The target was a response regulator receiver domain-containing protein from Hyphomicrobiales.

Target sequence: MPIAVLVVEDEALVRFDIADYLAENGFEVHEAASADQALKILEAVPEIRLLFTDIDMPGSMDGLKLSAAVRERWPPVRIIVTSGNRIAATADLPPGSLFVAKPYVPADIARSMQGLLTGGAV

Starting nanobody, numbered sequentially rather than by an antibody scheme: QLQLVESGGGLVQAGGSLRLSCTASGSFRSIGWFRQGPGKEREFVAYIRWSGGTPYYADSVKGRFTISRDNAKNTLYLQMNSLKSEDTAVYYCAATEQYVSASLVWGKGTRVTVSS

All structures and binding effects described here were computed, and none were measured.

## Serine 101

S101G was predicted to be beneficial for binding. The binder's serine had packed against target Y104 and hydrogen-bonded to target D17. Glycine gave up both contacts but kept the backbone-to-backbone hydrogen bond with Y104, while binder T96 lost touch with target L13. These losses don't explain the gain, though a more flexible backbone may have suited the loop. This variant became the working design.

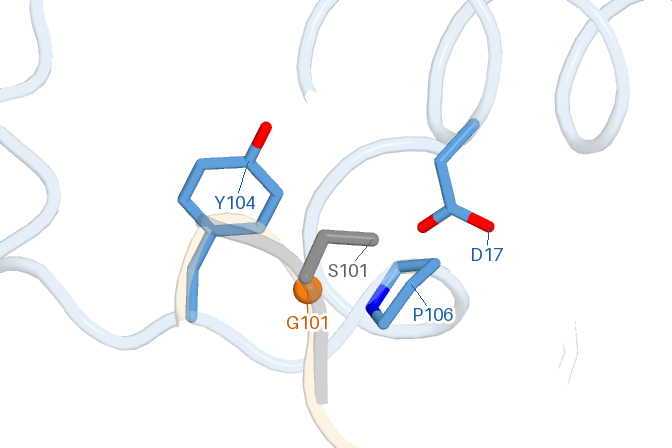
S101G near target D17, Y104 and P106, with the old side chain in gray, the new residue in orange and target residues in blue. Throughout, dashed lines are the polar contacts of just the one model drawn; some don't hold up in repeat predictions, and the text doesn't count them.

## Two tyrosines

S30Y/G101Y came out as strongly affinity-lowering in the predictions. Binder S30 had hydrogen-bonded to target D17, and G101 to the backbone of target Y104. The variant could not be placed reliably on the target, so its contacts are unknown. Bulky rings may have crowded these sites, but neither substitution can be blamed alone.

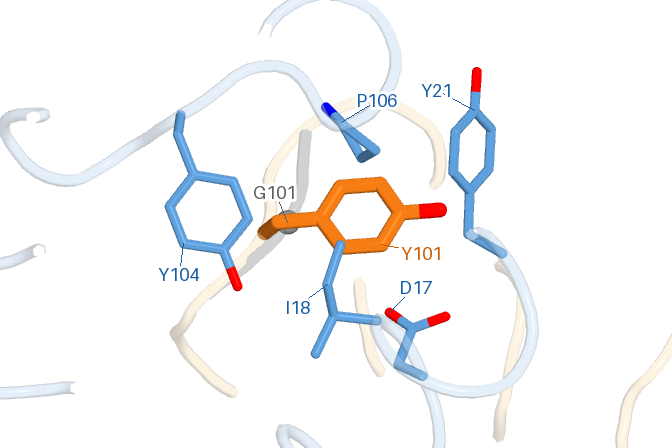
G101Y with target D17, I18, Y21, Y104 and P106.

## Alanine 102

A102G probably made a better binder, according to the modelling. The alanine had rested against target K102 and Y104, whereas glycine only grazed those residues and V14. Again, the contacts offer no clear explanation, and backbone freedom is only a possibility. G102 joined G101 in the working design.

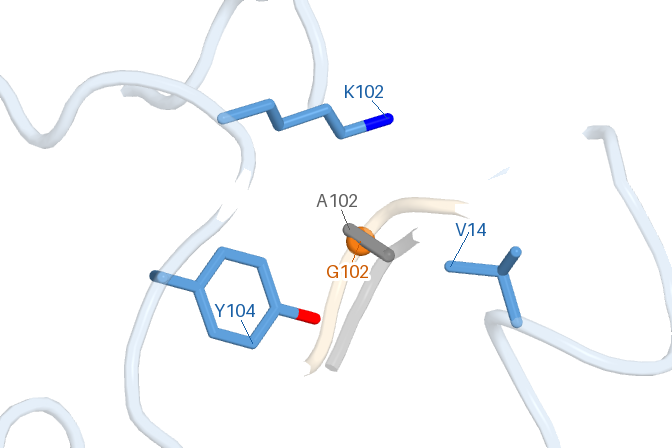
A102G with target V14, K102 and Y104.

## Positions 49 and 54

The R49N/T54R variant lost predicted affinity. Binder R49 had lain against target D20 and E24, forming a salt bridge with the latter, and the shorter, neutral asparagine hardly reached either. Position 54 made no lasting contact before or after. Among other shifts, binder G101 lost its backbone bond to target Y104. Removing a positive charge beside two acids is a plausible cause, though the pair doesn't isolate it.

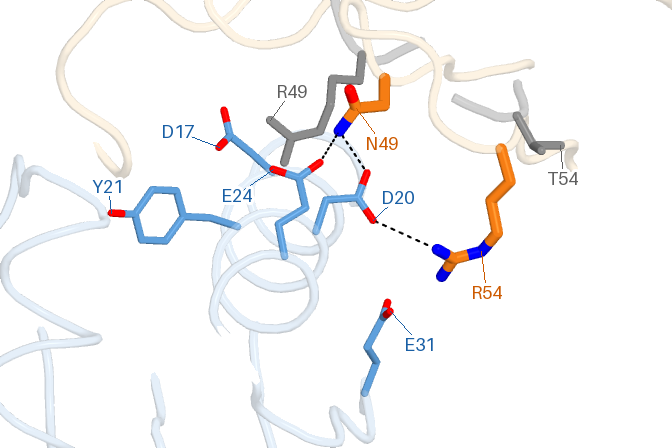
R49N/T54R with target D17, D20, Y21, E24 and E31.

## Positions 51 and 96

The bottom line on S51K/T96I was poorer predicted binding. Neither serine nor lysine at binder position 51 engaged the target consistently. Isoleucine at 96 added contacts with target L13 and V14 but lacked the hydroxyl that had hydrogen-bonded to target D17. That bond may have been worth more than the extra packing, although the lysine could also have contributed.

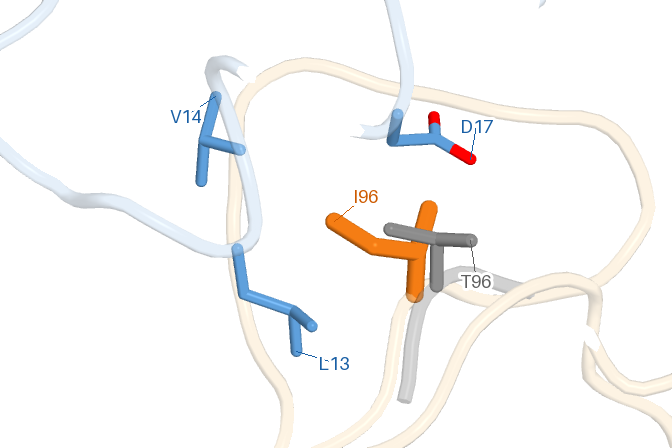
T96I with target L13, V14 and D17.

## Positions 100 and 104

For binding to the target, V100L/L104P was computed to be beneficial. Binder V100 had touched only target P103. The longer leucine settled against target D17, I18, Y104 and P106, a largely hydrophobic patch, and formed its own backbone hydrogen bond with Y104.

Proline at binder position 104 kept the old contacts with target E11, L13 and V14, and may have stiffened the loop. Binder R29 gained packing against target D17 and P106, while F34, F44 and R49 each shed some. The leucine's fit is the more visible change, but the credit belongs to the pair, and both entered the working design.

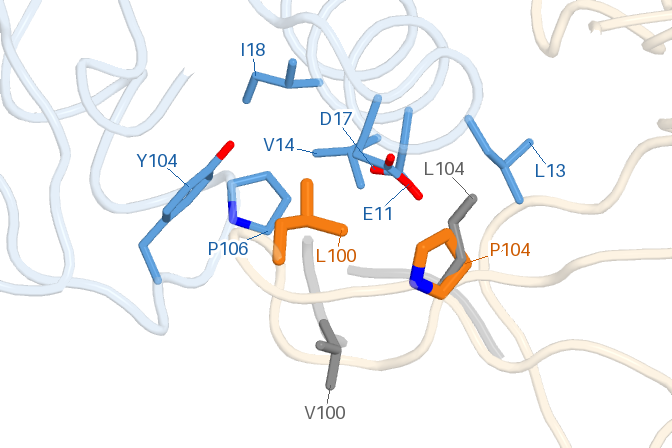
V100L/L104P with target E11, L13, V14, D17, I18, Y104 and P106, the old binder overlaid on the new pose.

## Tyrosine 99

Y99A was modelled as affinity-lowering. The binder's tyrosine had covered P103 and V105 in a target loop, while alanine merely brushed Y104, V105 and P106. Binder R29 and W50 also lost packing against target D17. Aromatic rings sit well against proline and valine, so this one may have helped seat the whole binder.

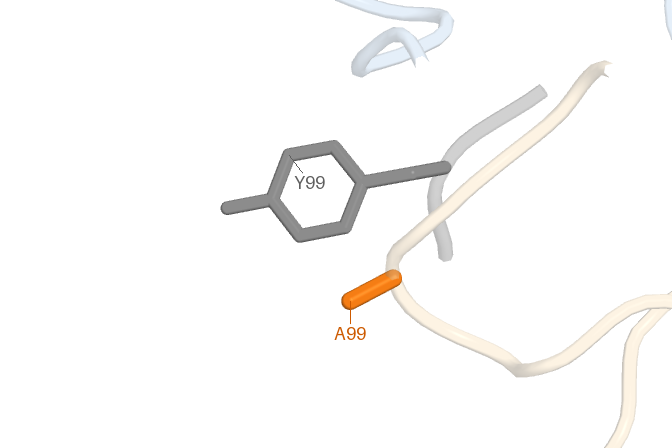
Y99A, with the old binder overlaid on the new pose and no target residue near enough to draw.

## Tryptophan 50

The prediction for W50L was a worse binder. The tryptophan had stretched along a target helix, across D17, D20, Y21 and E24. Leucine retained only the packing and backbone hydrogen bond with D20, and binder R49 lost its salt bridge to target E31. A smaller hydrophobic side chain apparently could not replace the broad ring.

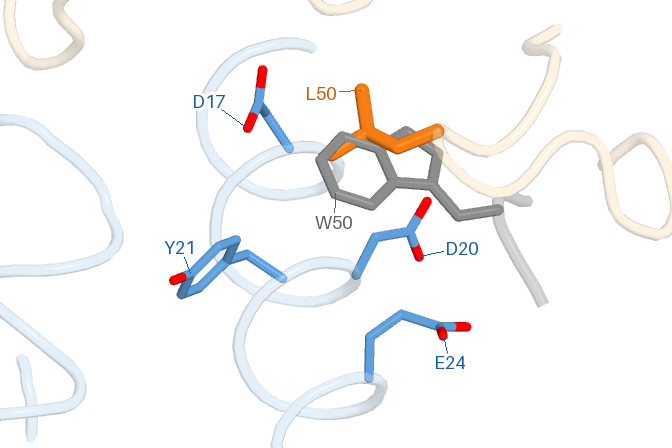
W50L with target D17, D20, Y21 and E24.

## Positions 50 and 99

The W50L/Y99D variant was expected to lose affinity. This time binder L50 had no stable contact with the helix, and D99 only skimmed the target loop where tyrosine had covered P103 and V105. Binder R49 traded its salt bridge with target E31 for one with E24. Removing either ring alone had already hurt, so the result needn't reflect the added negative charge.

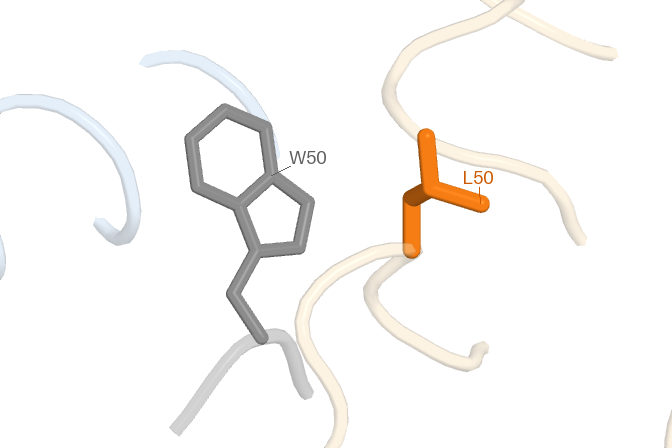
W50L from W50L/Y99D, with the old binder overlaid on the new pose and no target residue near enough to draw.

## Arginine 49

R49W came down to much poorer predicted binding. In the working design, binder R49 formed salt bridges with target D20 and E31. Tryptophan replaced them with packing against target D20, Y21 and E24, while neighbouring binder W50 lost its D17 contact and its backbone bond to D20. The acidic patch seemed to prefer a positive charge, and the two rings may have competed for one surface.

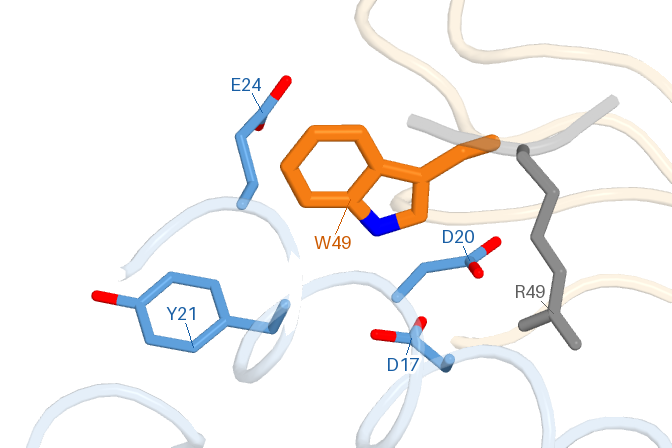
R49W with target D17, D20, Y21 and E24, the old binder overlaid on the new pose.

## Arginine 29

R29Y was predicted to be highly detrimental to binding. The binder's arginine had formed a salt bridge with target D17 and also reached target P106. Tyrosine still touched D17 but did neither of those things, and binder S30 lost packing against target L13 and D17. Simply touching the aspartate appeared to be a poor substitute for pairing with its charge.

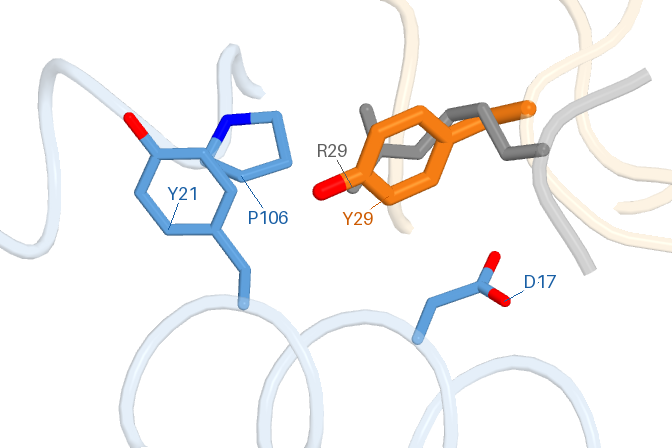
R29Y with target D17, Y21 and P106.

## Positions 49 and 50

The calculations marked R49N/W50A as affinity-lowering. Binder position 49 lost its salt bridges to target D20 and E31, and alanine at 50 kept none of the tryptophan's contacts. N49 did pack against D20, and both it and binder S51 hydrogen-bonded to target E24, but that was apparently too little to compensate.

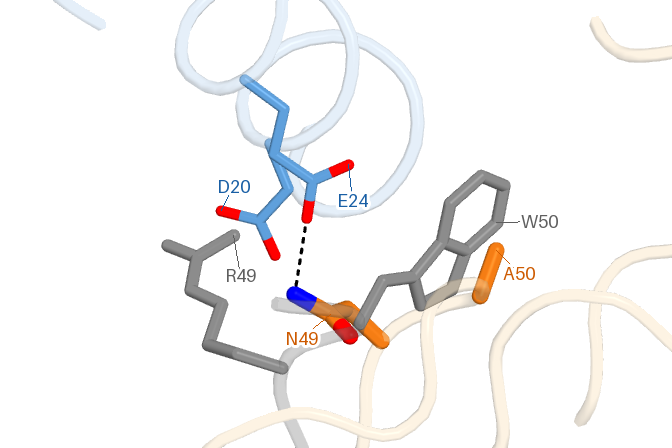
R49N/W50A with target D20 and E24, the old binder overlaid on the new pose.

## Alanine at 50

W50A alone probably made a far worse binder, by the predictions. Position 50 again let go of the target helix, and binder R49 switched a salt bridge from target E31 to E24. The penalty exceeded that of W50L, consistent with side-chain size mattering here. It also exceeded that of R49N/W50A, where the new hydrogen bonds may have softened the loss.

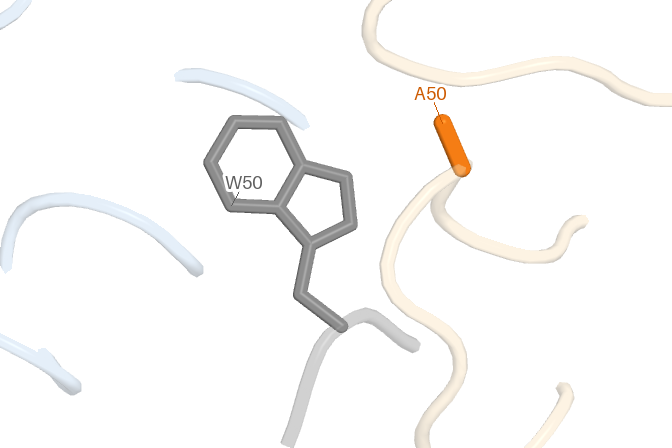
W50A, with the old binder overlaid on the new pose and no target residue near enough to draw.

## Phenylalanine at 96

The T96F variant lost a great deal of predicted affinity. Binder T96 had touched target L13 and D17 and hydrogen-bonded to the aspartate. Phenylalanine lay against L13 and V14 and left D17 altogether. Like the earlier isoleucine, it traded a polar bond for hydrophobic contact, which suggests that this site suits a small side chain with a hydroxyl.

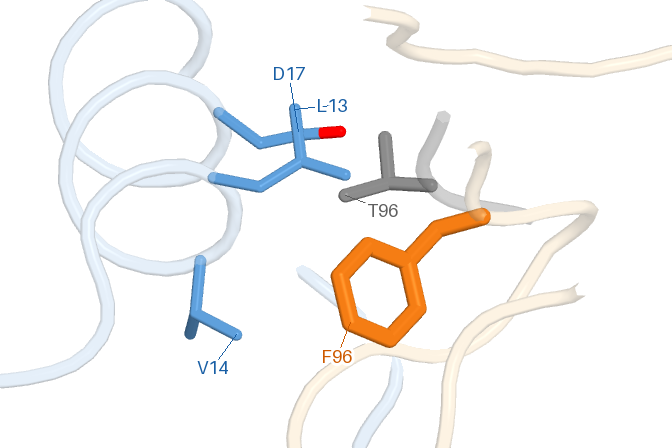
T96F with target L13, V14 and D17.

## Methionine at 100

The upshot of L100M was weaker computed binding. Methionine lay along target P103, Y104 and V105, giving up leucine's contacts with D17, I18 and P106. The backbone bond to target Y104 passed from binder position 100 to G101. Branched leucine may fit between the target's helix and loop better than either flexible methionine or the shorter valine.

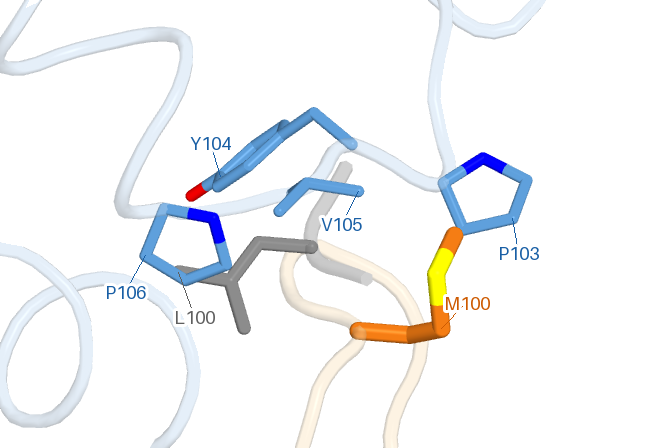
L100M with target P103, Y104, V105 and P106, the old binder overlaid on the new pose.

## Leucine at 29

For modelled binding, R29L was strongly detrimental. Leucine stayed against target D17 but lost arginine's salt bridge and its reach to target P106, and binder S30 again lost packing. An aromatic and an aliphatic replacement had now fared alike, pointing to arginine's charge and length as the likely requirements.

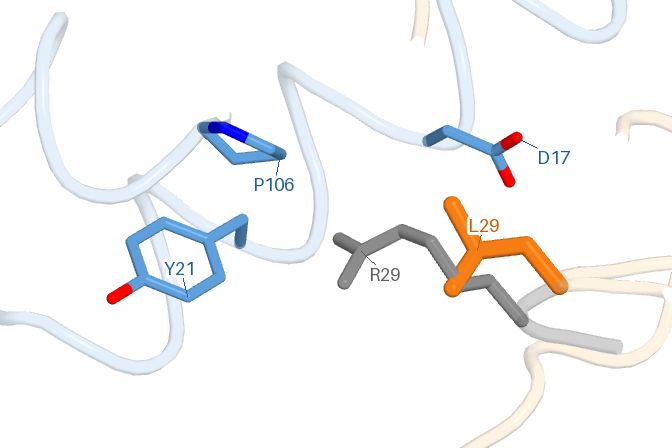
R29L with target D17, Y21 and P106.

## What this target wants

The best design carried V100L/S101G/A102G/L104P. It was predicted to bind far better than the starting nanobody, with a confidently modelled interface.

Final sequence: QLQLVESGGGLVQAGGSLRLSCTASGSFRSIGWFRQGPGKEREFVAYIRWSGGTPYYADSVKGRFTISRDNAKNTLYLQMNSLKSEDTAVYYCAATEQYLGGSPVWGKGTRVTVSS

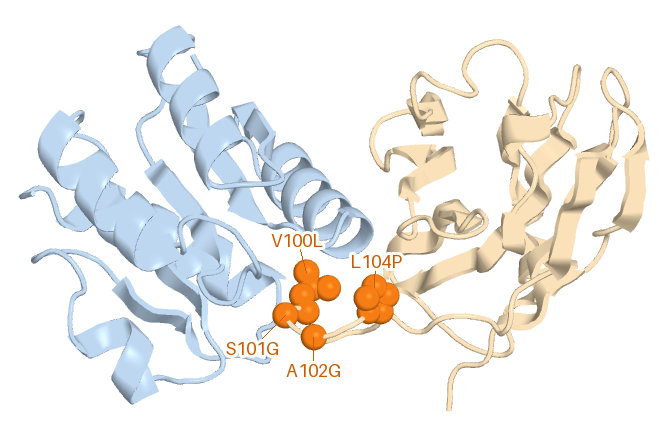
The final complex, with the target in pale blue, the binder in pale orange and side chains that differ from the start as orange spheres.

The predictions favored charged and polar partners for the target's acids. Target D17 took a salt bridge from binder R29 and hydrogen bonds from the small S30 and T96, while target D20 and E31 paired with binder R49. Broad aromatic rings were preferred at binder W50, along the helix, and Y99, against target P103 and V105. Binder F34, F44, Y47 and Y56 covered the patch around target L13 and F16, though they were never varied.

In the binder's long loop, the favored combination was leucine at 100, reaching target I18, Y104 and P106, with glycines at 101 and 102 and proline at 104. The predictions argued against replacing either arginine with a neutral residue, shrinking the rings at 50 or 99, putting a larger hydrophobic side chain at 96, or adding bulk at 30 and 101 together.